The site on this Toprim domain-containing protein from unclassified Theionarchaea posed a mixed chemical problem. Greasy side chains lay among charged ones and stretches of exposed backbone, so an antibody had to cover the nonpolar patches while finding partners for the polar groups it buried. All structures and binding outcomes here were computed, not measured.

The target sequence: MKENVLTLIESLKKEESAIILVEGQRDVVALRKLGINHDIKKISGKRVFDDLSFLKGKNVIILTDFDRNGRALFKRIRNELEVMGFSPNVYYWQQLKNATKGQIKGIEELSQFSE

The starting antibody Fv, with heavy-chain and light-chain variable domains: VH: QVQLVQSGAEVKKPGASVKVSCKASGYIFGGYFISWVRQAPGQGLEWMGVIGADGTARYAQKLQGRVTMTTDTSTSTAYMELRSLRSDDTAVYYCARNYQYYIDVWGQGTTVTVSS VL: DIQMTQSPSSLSASVGDRVTITCRASEDVKFLLSWYQQKPGKAPKLLIYAADNLETGVPSRFSGSGSGTDFTLTISSLQPEDFATYYCQQAFGYRTFGQGTKLEIK

A model of the two together, with the target as the first chain:
């Protein structure tokens, strides 16, 4: 589990022009502890994309929690982006969910793998 | 280097189906969508649809019902199947990597000829 | 579907000329507009994304501008290798291409 998670984190660090969409501040803190320096935007549930300018030129990556609520939010954010013509990068969410299945509920908990 | 390599040219009769493959390399296949675009002889580009590596697809309205796009993540390959072919489906068919809302890398194209 | 209308449909110009190609959307497409170059027998190549961002490796004589419904591709000083067909593409909702602009040597 730890080796797989760290491999995915290193790959995520190498993404160019990324913006990461997360649920809350605790997720931002966790990703920063893991050494992720990309732009991170916290997503509110109802009016996620009033202004698209923050996405201009960005590789959009969705990292919501892996529990029931996080999976529902993931699906909604992805659908909203796709309807507006974006093709968000879903690889890291899917792979991190699989690598941590049953052990970790969300992005905040990934900080346990930091040095 | 990002590369998309398509299957070879096909000749079909009206009413048949064609399935074009697009093998991707040089990037994380699961992170990107593949667009399919066609170009009839002497004509412009026509967007056909887009598919994510998890199989989520959106099709051009004109082709809805006749086109199916699929992926095989184990081989990093995308597929486009066009059914009930007509002579006006004669075209070069491109797969292309969709980086967000624009296409950054194109396959070499697959010529499909539909003749009676 | 959102219609994209390119102007002109064809254009004759000389090496060294400044060329402007326009693209108009039937609806607001924000910044979701890209420009592609295609030479005969070849796949298209990305030039400009997000209306005004130059793709890596594309010469700086190419530039894009506009937002909403009106967009422009400019080639500041034409080179022999620039004779090609140019397409705009919008990506808001369903994607559509403009009909193309063929740029020929005069």
């Amino acid at each position: 589990m730890k080796e797989n998670v760290l491999t995915l984190i290193e790959s995520l660090k190498k993404e160019e022009s990324a913006i990461i969409l997360v649920e809350g501040q605790r997720d931002v803190v966790a990703l920063r502890k893991l050494g992720i320096n990309h732009d991170i935007k916290k997503i509110s549930g109802k009016r996620v994309f009033d202004d698209l300018s923050f996405l201009k030129g960005k590789n959009v990556i969705i990292l919501t929690d892996f529990d029931r609520n996080g999976r529902a939010l993931f699906k909604r954010i992805r659908n909203e982006l796709e309807v507006m013509g974006f093709s968000p990068n879903v690889y890291y969410w899917q792979q991190l969910k699989n690598a941590t299945k049953g052990q970790i509920k969300g992005i905040e908990e990934l900080s346990q793998f930091s040095e | 280097q990002v590369q998309l390599v398509q299957s070879g040219a096909e000749v079909k009769k009206p009413g048949a189906s064609v399935k074009v493959s697009c093998k991707a390399s040089g990037y994380i296949f699961g992170g990107y969508f593949i667009s399919w675009v066609r170009q009839a002889p002497g004509q412009g580009l026509e967007w056909m649809g887009v598919i994510g590596a998890d199989g989520t697809a959106r099709y051009a309205q004109k082709l809805q019902g006749r086109v199916t796009m699929t992926t095989d993540t184990s081989t990093s390959t995308a597929y486009m199947e066009l059914r009930s072919l007509r002579s006006d489906d004669t075209a070069v068919y491109y797969c292309a990597r969709n980086y967000q809302y624009y296409i950054d890398v194109w396959g070499q194209g697959t010529t499909v000829t539909v003749s009676s | 579907d959102i219609q994209m209308t390119q102007s002109p449909s064809s254009l004759s110009a000389s090496v060294g000329d400044r060329v402007t190609i326009t693209c108009r959307a039937s609806e607001d497409v924000k910044f979701l507009l890209s420009w592609y170059q295609q030479k005969p027998g070849k796949a298209p190549k990305l030039l400009i994304y997000a209306a005004d961002n130059l793709e890596t490796g594309v010469p700086s004589r190419f530039s894009g501008s506009g937002s909403g419904t009106d967009f422009t591709l400019t080639i500041s000083s034409l080179q022999p290798e620039d004779f090609a067909t140019y397409y705009c593409q919008q990506a808001f909702g369903y994607r559509t291409f403009g009909q193309g602009t063929k740029l020929e040597i005069k």

Residues are numbered sequentially along each chain, not by an antibody scheme.

## Variant 1: heavy-chain D54 and light-chain G93

The first variant combined heavy-chain D54->E + light-chain G93->F. D54, in CDR-H2, formed a salt bridge with target R78, while G93, in CDR-L3, grazed target V83, M84 and G85. Applied to the starting design, the pair was predicted to disfavor binding strongly. No reliable bound arrangement emerged, so neither the longer acid nor the new ring could be singled out.

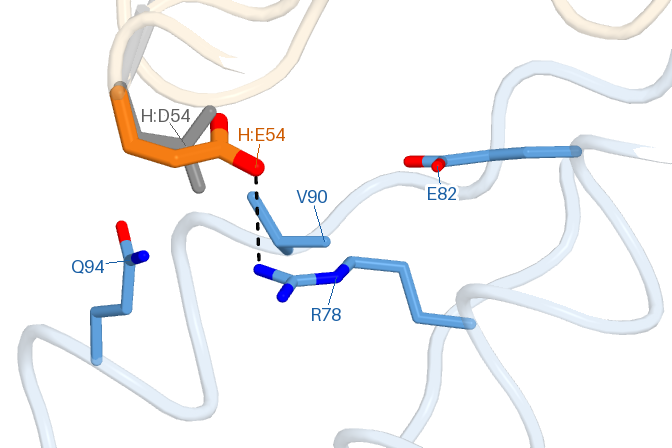
Heavy-chain D54->E near target R78, E82, V90 and Q94, with the old side chain gray, the new one orange and target residues blue. Only one of the repeated predictions is pictured each time, with dashes for its possible hydrogen bonds; only those that persist from model to model count as bonds in the text.

## Variant 2: heavy-chain D54 and light-chain A91

Heavy-chain D54->L + light-chain A91->I changed the same salt-bridging aspartate and a CDR-L3 alanine that brushed target M84 and G85. The modelled antibody bound worse. L54 lay against target F74, R78 and V90, and I91 against G85. The added nonpolar contact may not have repaid the lost charge pair, though the isoleucine could also have been responsible.

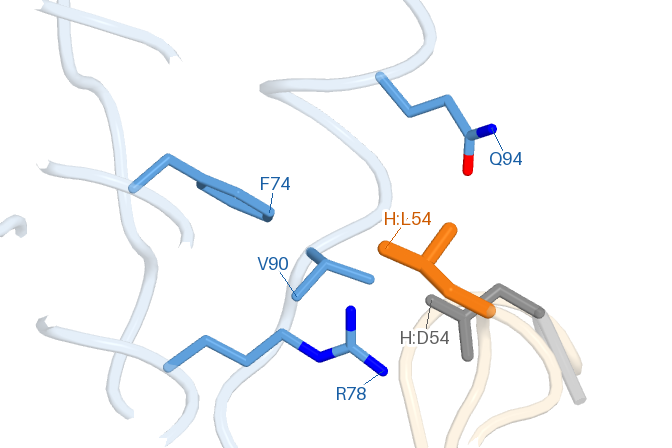
Heavy-chain D54->L beside target F74, R78, V90 and Q94.

## Variant 3: light-chain A50

Light-chain A50->V enlarged a CDR-L2 residue resting against target K56. Predicted affinity fell sharply. Valine still touched K56, and heavy-chain R58 gained a hydrogen bond to the backbone of target E82, so the contacts did not explain the drop. Perhaps a branched side chain fitted poorly so close to the target loop.

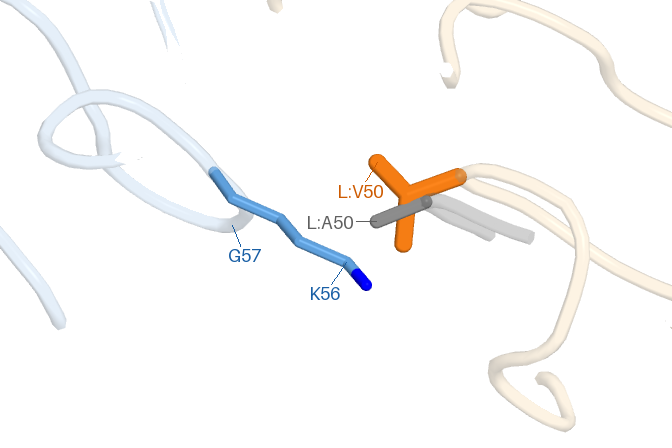
Light-chain A50->V beside target K56 and G57.

## Variant 4: light-chain L32

Light-chain L32->F replaced a CDR-L1 leucine that contacted target F86. This form was expected to grip about as tightly and was not kept. The ring reached target L52 as well as F86, while heavy-chain Y99 lost a hydrogen bond to the backbone of target E16. Either hydrophobic side chain seemed to serve.

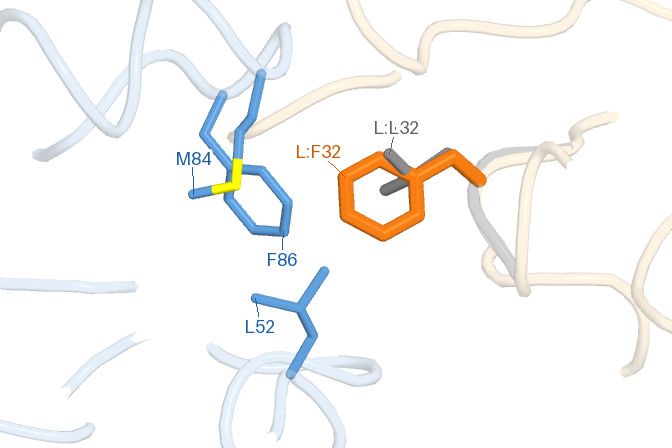
Light-chain L32->F with target L52, M84 and F86.

## Variant 5: heavy-chain R58 and light-chain A91

In heavy-chain R58->I + light-chain A91->N, the CDR-H2 arginine had leaned on target V83, and the alanine had skimmed M84 and G85. Together, the mutations disfavored binding in the prediction. I58 made no lasting contact, while N91 hydrogen-bonded to the backbone of target G85 and light-chain R95 to target S87. Both replacements of A91 had now appeared in losing pairs, hinting at limited room without proving it.

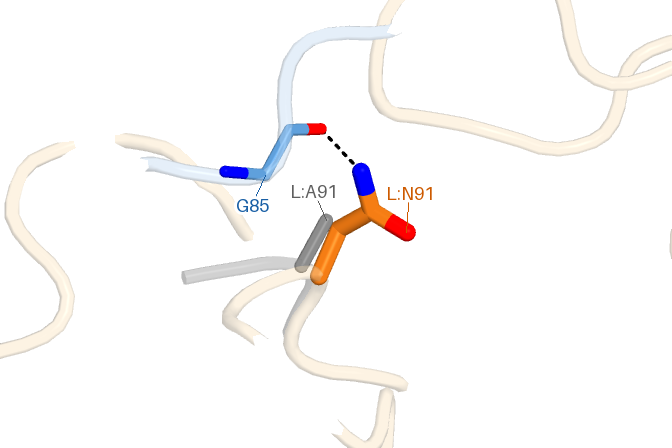
Light-chain A91->N next to target G85.

## Variant 6: light-chain F31 and R95

Next came light-chain F31->E + light-chain R95->Q. F31, in CDR-L1, nestled among target L52, K56 and F86, and R95, in CDR-L3, hydrogen-bonded to the backbone of target G85. The antibody was predicted to bind far worse, and its position on the target became uncertain. Putting a charge on a hydrophobic patch was a plausible cause, as was losing the arginine's reach.

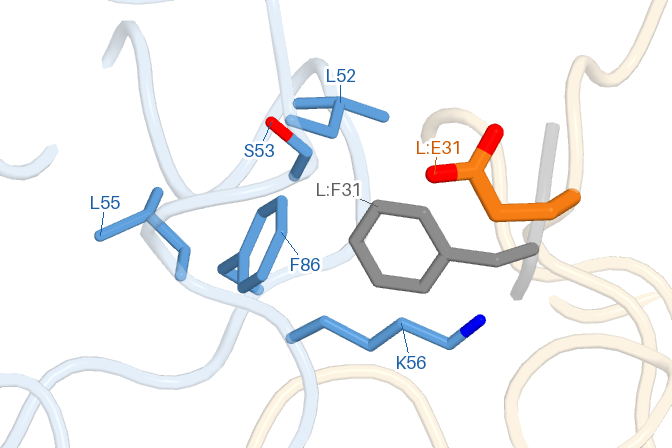
Light-chain F31->E among target L52, S53, L55, K56 and F86.

## Variant 7: heavy-chain Y32 and light-chain F31

Heavy-chain Y32->W + light-chain F31->L altered a CDR-H1 tyrosine hydrogen-bonded to target E15, along with the ring covering target L52, K56 and F86. Computed affinity dropped steeply, again without a trustworthy complex. Tryptophan lacks the tyrosine hydroxyl and leucine lacks the flat aromatic face, and either loss might have mattered.

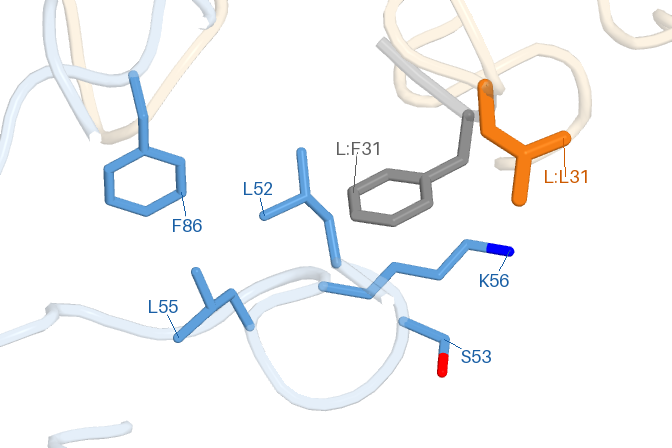
Light-chain F31->L among target L52, S53, L55, K56 and F86.

## Variant 8: heavy-chain F33

Heavy-chain F33->Y added a hydroxyl to a CDR-H1 ring lying against target E82 and S87. This form was predicted to grip far more tightly and became the best design so far. Y33 kept those contacts, reached target P88, and hydrogen-bonded to R78 and E82 on the target helix, although heavy-chain Y99 lost its bond to the target E16 backbone. A hydroxyl can both donate and accept hydrogen bonds, which probably suited these oppositely charged neighbors.

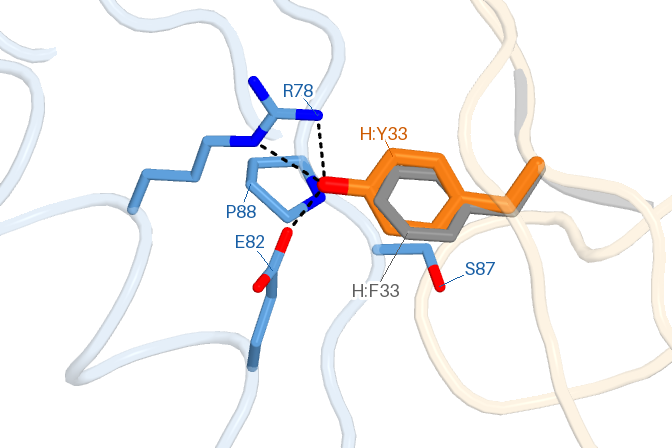
Heavy-chain F33->Y with target R78, E82, S87 and P88.

## Variant 9: heavy-chain G30

Heavy-chain G30->F put a ring on a CDR-H1 glycine that hardly met target V90 and Y91. Applied to the best design so far, it was predicted to disfavor binding. F30 contacted target V90, Y91 and Q94, but heavy-chain D54 lost a hydrogen bond it had been making to Q94. The ring may have disturbed that pairing, or the loop may have needed glycine's flexibility.

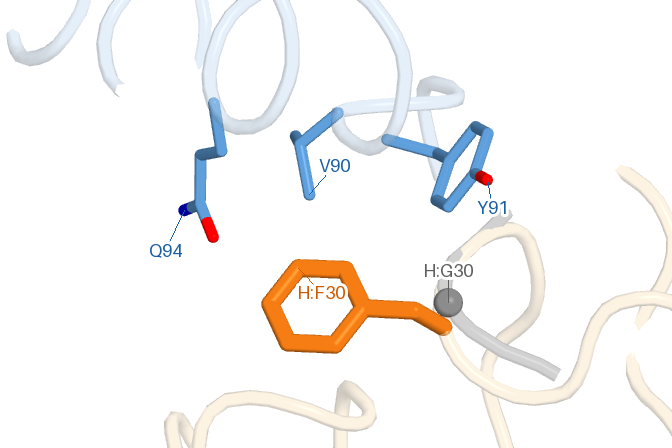
Heavy-chain G30->F against target V90, Y91 and Q94.

## Variant 10: heavy-chain G31 and Y99

This variant carried heavy-chain G31->K + heavy-chain Y99->H. G31, in CDR-H1, lightly touched target N89 and Y91, and Y99, in CDR-H3, rested on target N59. The modelled antibody bound better, and both mutations joined Y33 in the best design so far.

K31 formed a salt bridge with target E15, lay along Y91 and Y92, and hydrogen-bonded to Y92, while H99 stayed on N59. Several contacts shifted elsewhere, including a new bond from the light-chain A50 backbone to target K56. Lysine's greasy stem and charged tip seemed well matched to tyrosines beside an acid, but neither mutation was tested alone.

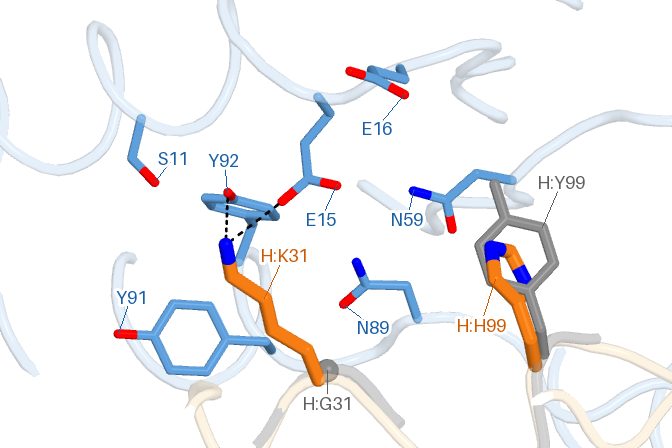
Heavy-chain G31->K + heavy-chain Y99->H with target S11, E15, E16, N59, N89, Y91 and Y92.

## Variant 11: light-chain F92

Light-chain F92->N removed a CDR-L3 ring that sat against target M84. Predicted affinity was essentially unchanged, and the mutation was set aside. N92 only grazed M84, while light-chain K30 gained contact with target L52. The ring apparently contributed little, or the new contact compensated.

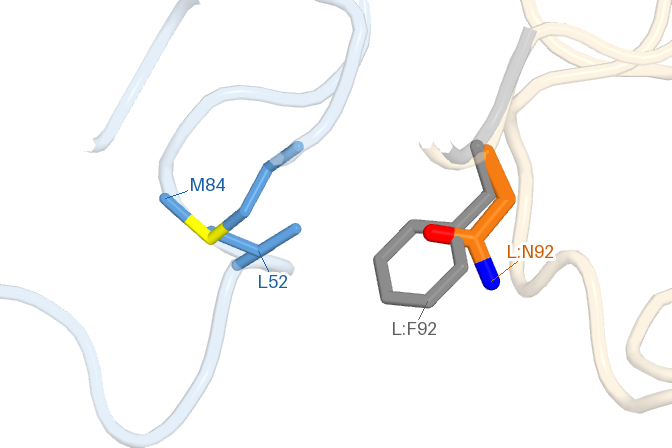
Light-chain F92->N near target L52 and M84.

## Variant 12: heavy-chain Y101 and light-chain F31

Heavy-chain Y101->V + light-chain F31->E replaced two rings touching target F86. Y101, in CDR-H3, also hydrogen-bonded to the target G57 backbone, and F31 also covered target L52, L55 and K56. This form was expected to grip less tightly. V101 kept only F86, and E31 kept only K56, now through a salt bridge, while light-chain N53 lost its hydrogen bond to that lysine. The new charge pair probably could not make up for uncovering the hydrophobic patch.

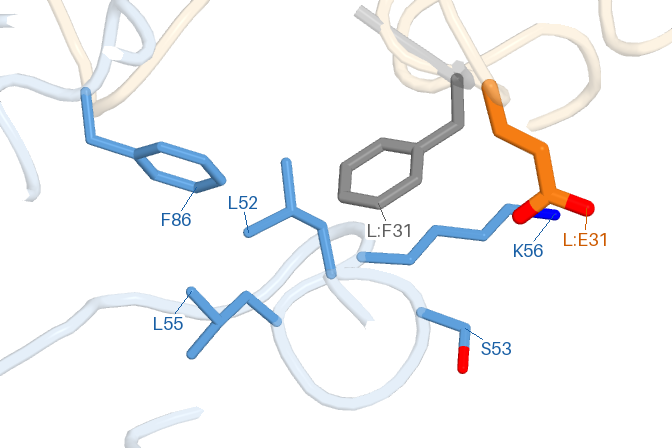
Light-chain F31->E beside target L52, S53, L55, K56 and F86.

## Variant 13: heavy-chain Q100 and light-chain D52

Heavy-chain Q100->W + light-chain D52->E enlarged two polar residues. Q100, in CDR-H3, hydrogen-bonded to target N59 and the V60 backbone and paired its own backbone with S87. D52, in CDR-L2, formed a salt bridge with target K56. The combination disfavored binding in the model.

E52 kept the bridge. W100 kept the S87 pairing, spread across a wider surface and bonded to the backbone of target L55 and K58. However, heavy-chain H99 lost target N59, heavy-chain Y101 lost G57, and light-chain F31 lost F86, suggesting that the added bulk displaced its neighbors.

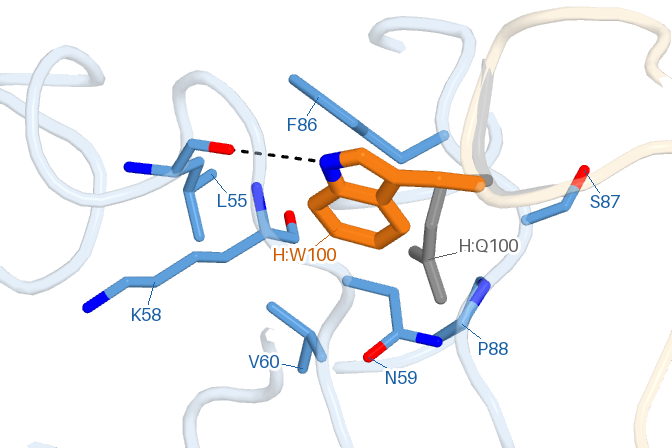
Heavy-chain Q100->W among target L55, K58, N59, V60, F86, S87 and P88.

## Variant 14: heavy-chain I28 and light-chain L32

Heavy-chain I28->D + light-chain L32->G changed a CDR-H1 isoleucine against target Y91 and the leucine against target F86. The antibody was predicted to bind worse. D28 scarcely reached Y91, G32 had no stable contact, and light-chain A50 and N53 lost their hydrogen bonds to target K56. Stripping nonpolar cover from the target's rings was the likely cost, though each mutation's share was unclear.

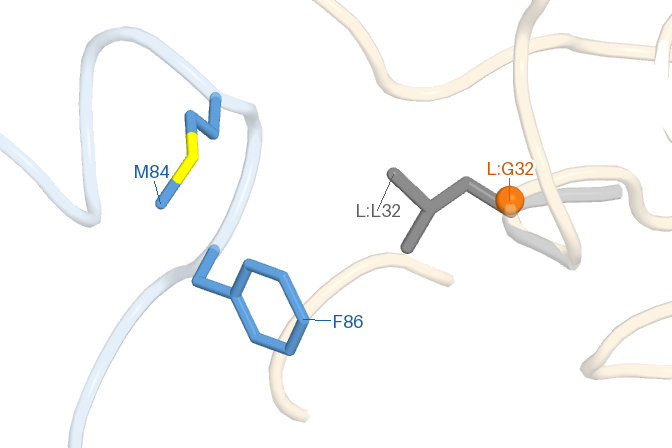
Light-chain L32->G near target M84 and F86.

## Variant 15: heavy-chain H99

Heavy-chain H99->N shrank the residue resting on target N59. Computed affinity stayed about level, so histidine remained. N99 made no persistent contact with the target, which suggested that this side chain carried little of the interface.

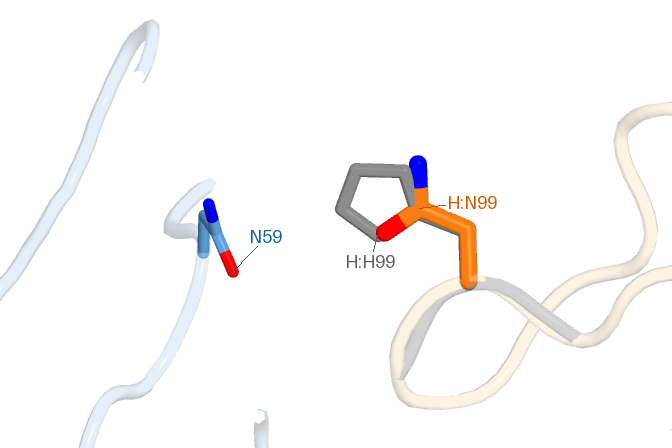
Heavy-chain H99->N near target N59.

## Variant 16: heavy-chain R58

Heavy-chain R58->N shortened an arginine that by now lay against target E82 and V83. This form was predicted to grip about as tightly and was not adopted. N58 traded those contacts for a hydrogen bond to E82, so a long, positive side chain seemed optional here.

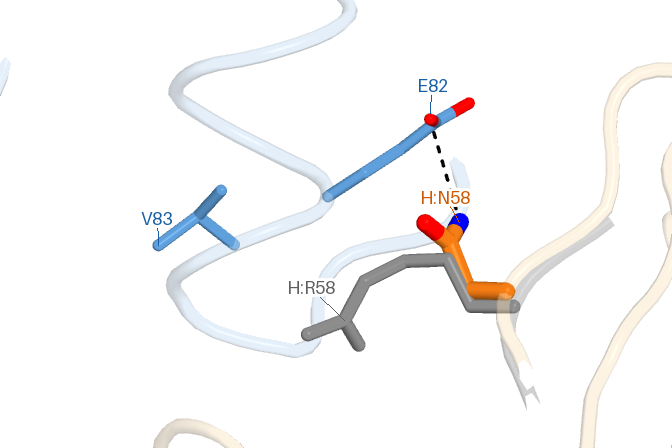
Heavy-chain R58->N with target E82 and V83.

## Variant 17: heavy-chain Y101 and light-chain K30

In heavy-chain Y101->F + light-chain K30->R, the tyrosine had contacted target F86 and the G57 backbone, and the CDR-L1 lysine had brushed target L52. The pair was roughly binding-neutral in the prediction and was not carried forward. F101 kept F86 but lost the hydrogen bond, R30 stayed peripheral, and heavy-chain Y33 slipped off target P88. The hydroxyl at position 101 appeared dispensable.

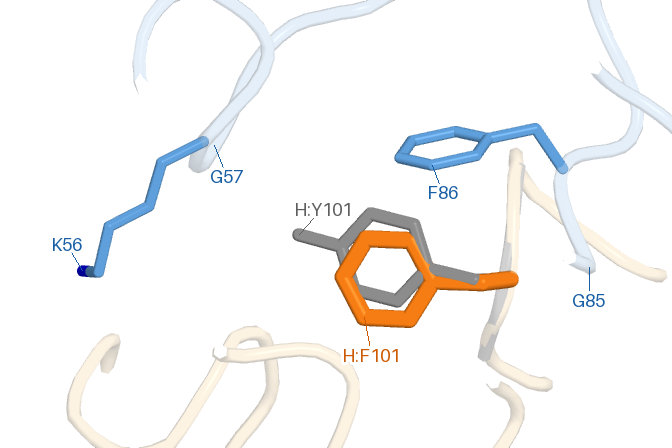
Heavy-chain Y101->F with target K56, G57, G85 and F86.

## Variant 18: heavy-chain K31 and light-chain R95

Heavy-chain K31->H + light-chain R95->K changed the lysine engaging target E15, Y91 and Y92 and the arginine bonded to the target G85 backbone. The modelled antibody bound much as before, and neither mutation was kept. H31 retained only Y91, while K95 preserved the G85 bond. Heavy-chain Q100 and light-chain G93 gained bonds to the target backbone, which may have offset the losses. Either way, the salt bridge to E15 did not look essential.

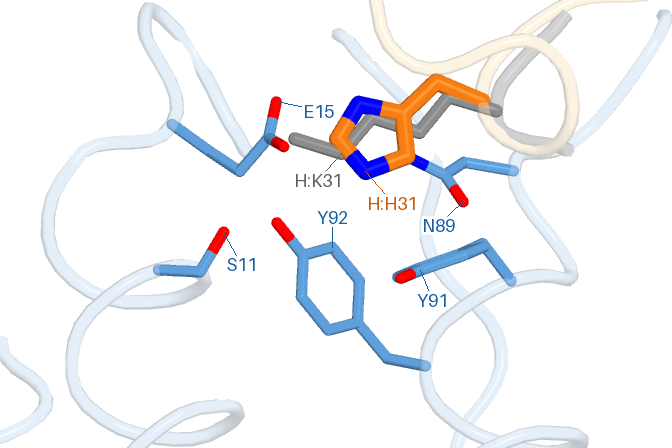
Heavy-chain K31->H with target S11, E15, N89, Y91 and Y92.

## What this target wants

The best design overall was variant 10, carrying heavy-chain G31->K + F33->Y + Y99->H. It was predicted to bind far better than the start, with a confidently modelled interface.

Its sequence: VH: QVQLVQSGAEVKKPGASVKVSCKASGYIFGKYYISWVRQAPGQGLEWMGVIGADGTARYAQKLQGRVTMTTDTSTSTAYMELRSLRSDDTAVYYCARNHQYYIDVWGQGTTVTVSS VL: DIQMTQSPSSLSASVGDRVTITCRASEDVKFLLSWYQQKPGKAPKLLIYAADNLETGVPSRFSGSGSGTDFTLTISSLQPEDFATYYCQQAFGYRTFGQGTKLEIK

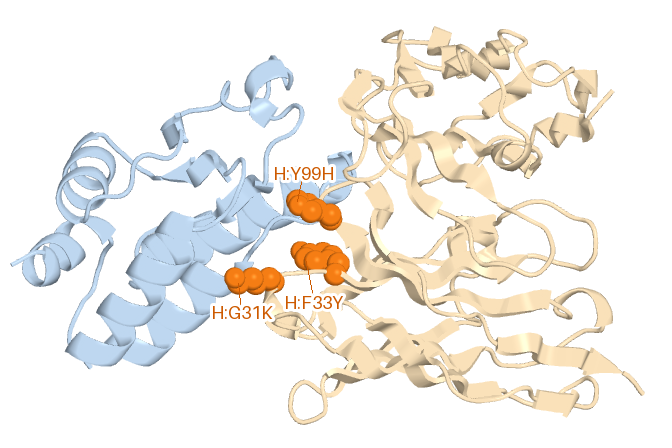
The final complex, with the target pale blue, the antibody pale orange and side chains that differ from the start shown as orange spheres.

The predictions most clearly favored tyrosine at heavy-chain 33, offering a hydroxyl to target R78 and E82, and a small alanine at light-chain 50, beside target K56. Evidence from paired mutations also favored hydrophobic cover around target F86: phenylalanine at light-chain 31, leucine or phenylalanine at light-chain 32, and an aromatic ring at heavy-chain 101. Near target Y91, it supported heavy-chain I28 and either lysine or histidine at heavy-chain 31.

The favored polar contacts, also judged only in pairs, were heavy-chain Q100 against target N59, V60 and S87, aspartates at heavy-chain 54 and light-chain 52 facing target R78 and K56, and a basic residue at light-chain 95 reaching the target G85 backbone. Heavy-chain 58 and 99 and light-chain 92 each tolerated asparagine.

The predictions argued against added bulk at light-chain 50 and heavy-chain 30 and, less certainly, at heavy-chain 100 and light-chain 91 and 93. They also disfavored designs that traded hydrophobic contacts for acids. Touching more of the target was not enough, especially when a larger side chain came at the expense of its neighbors' contacts.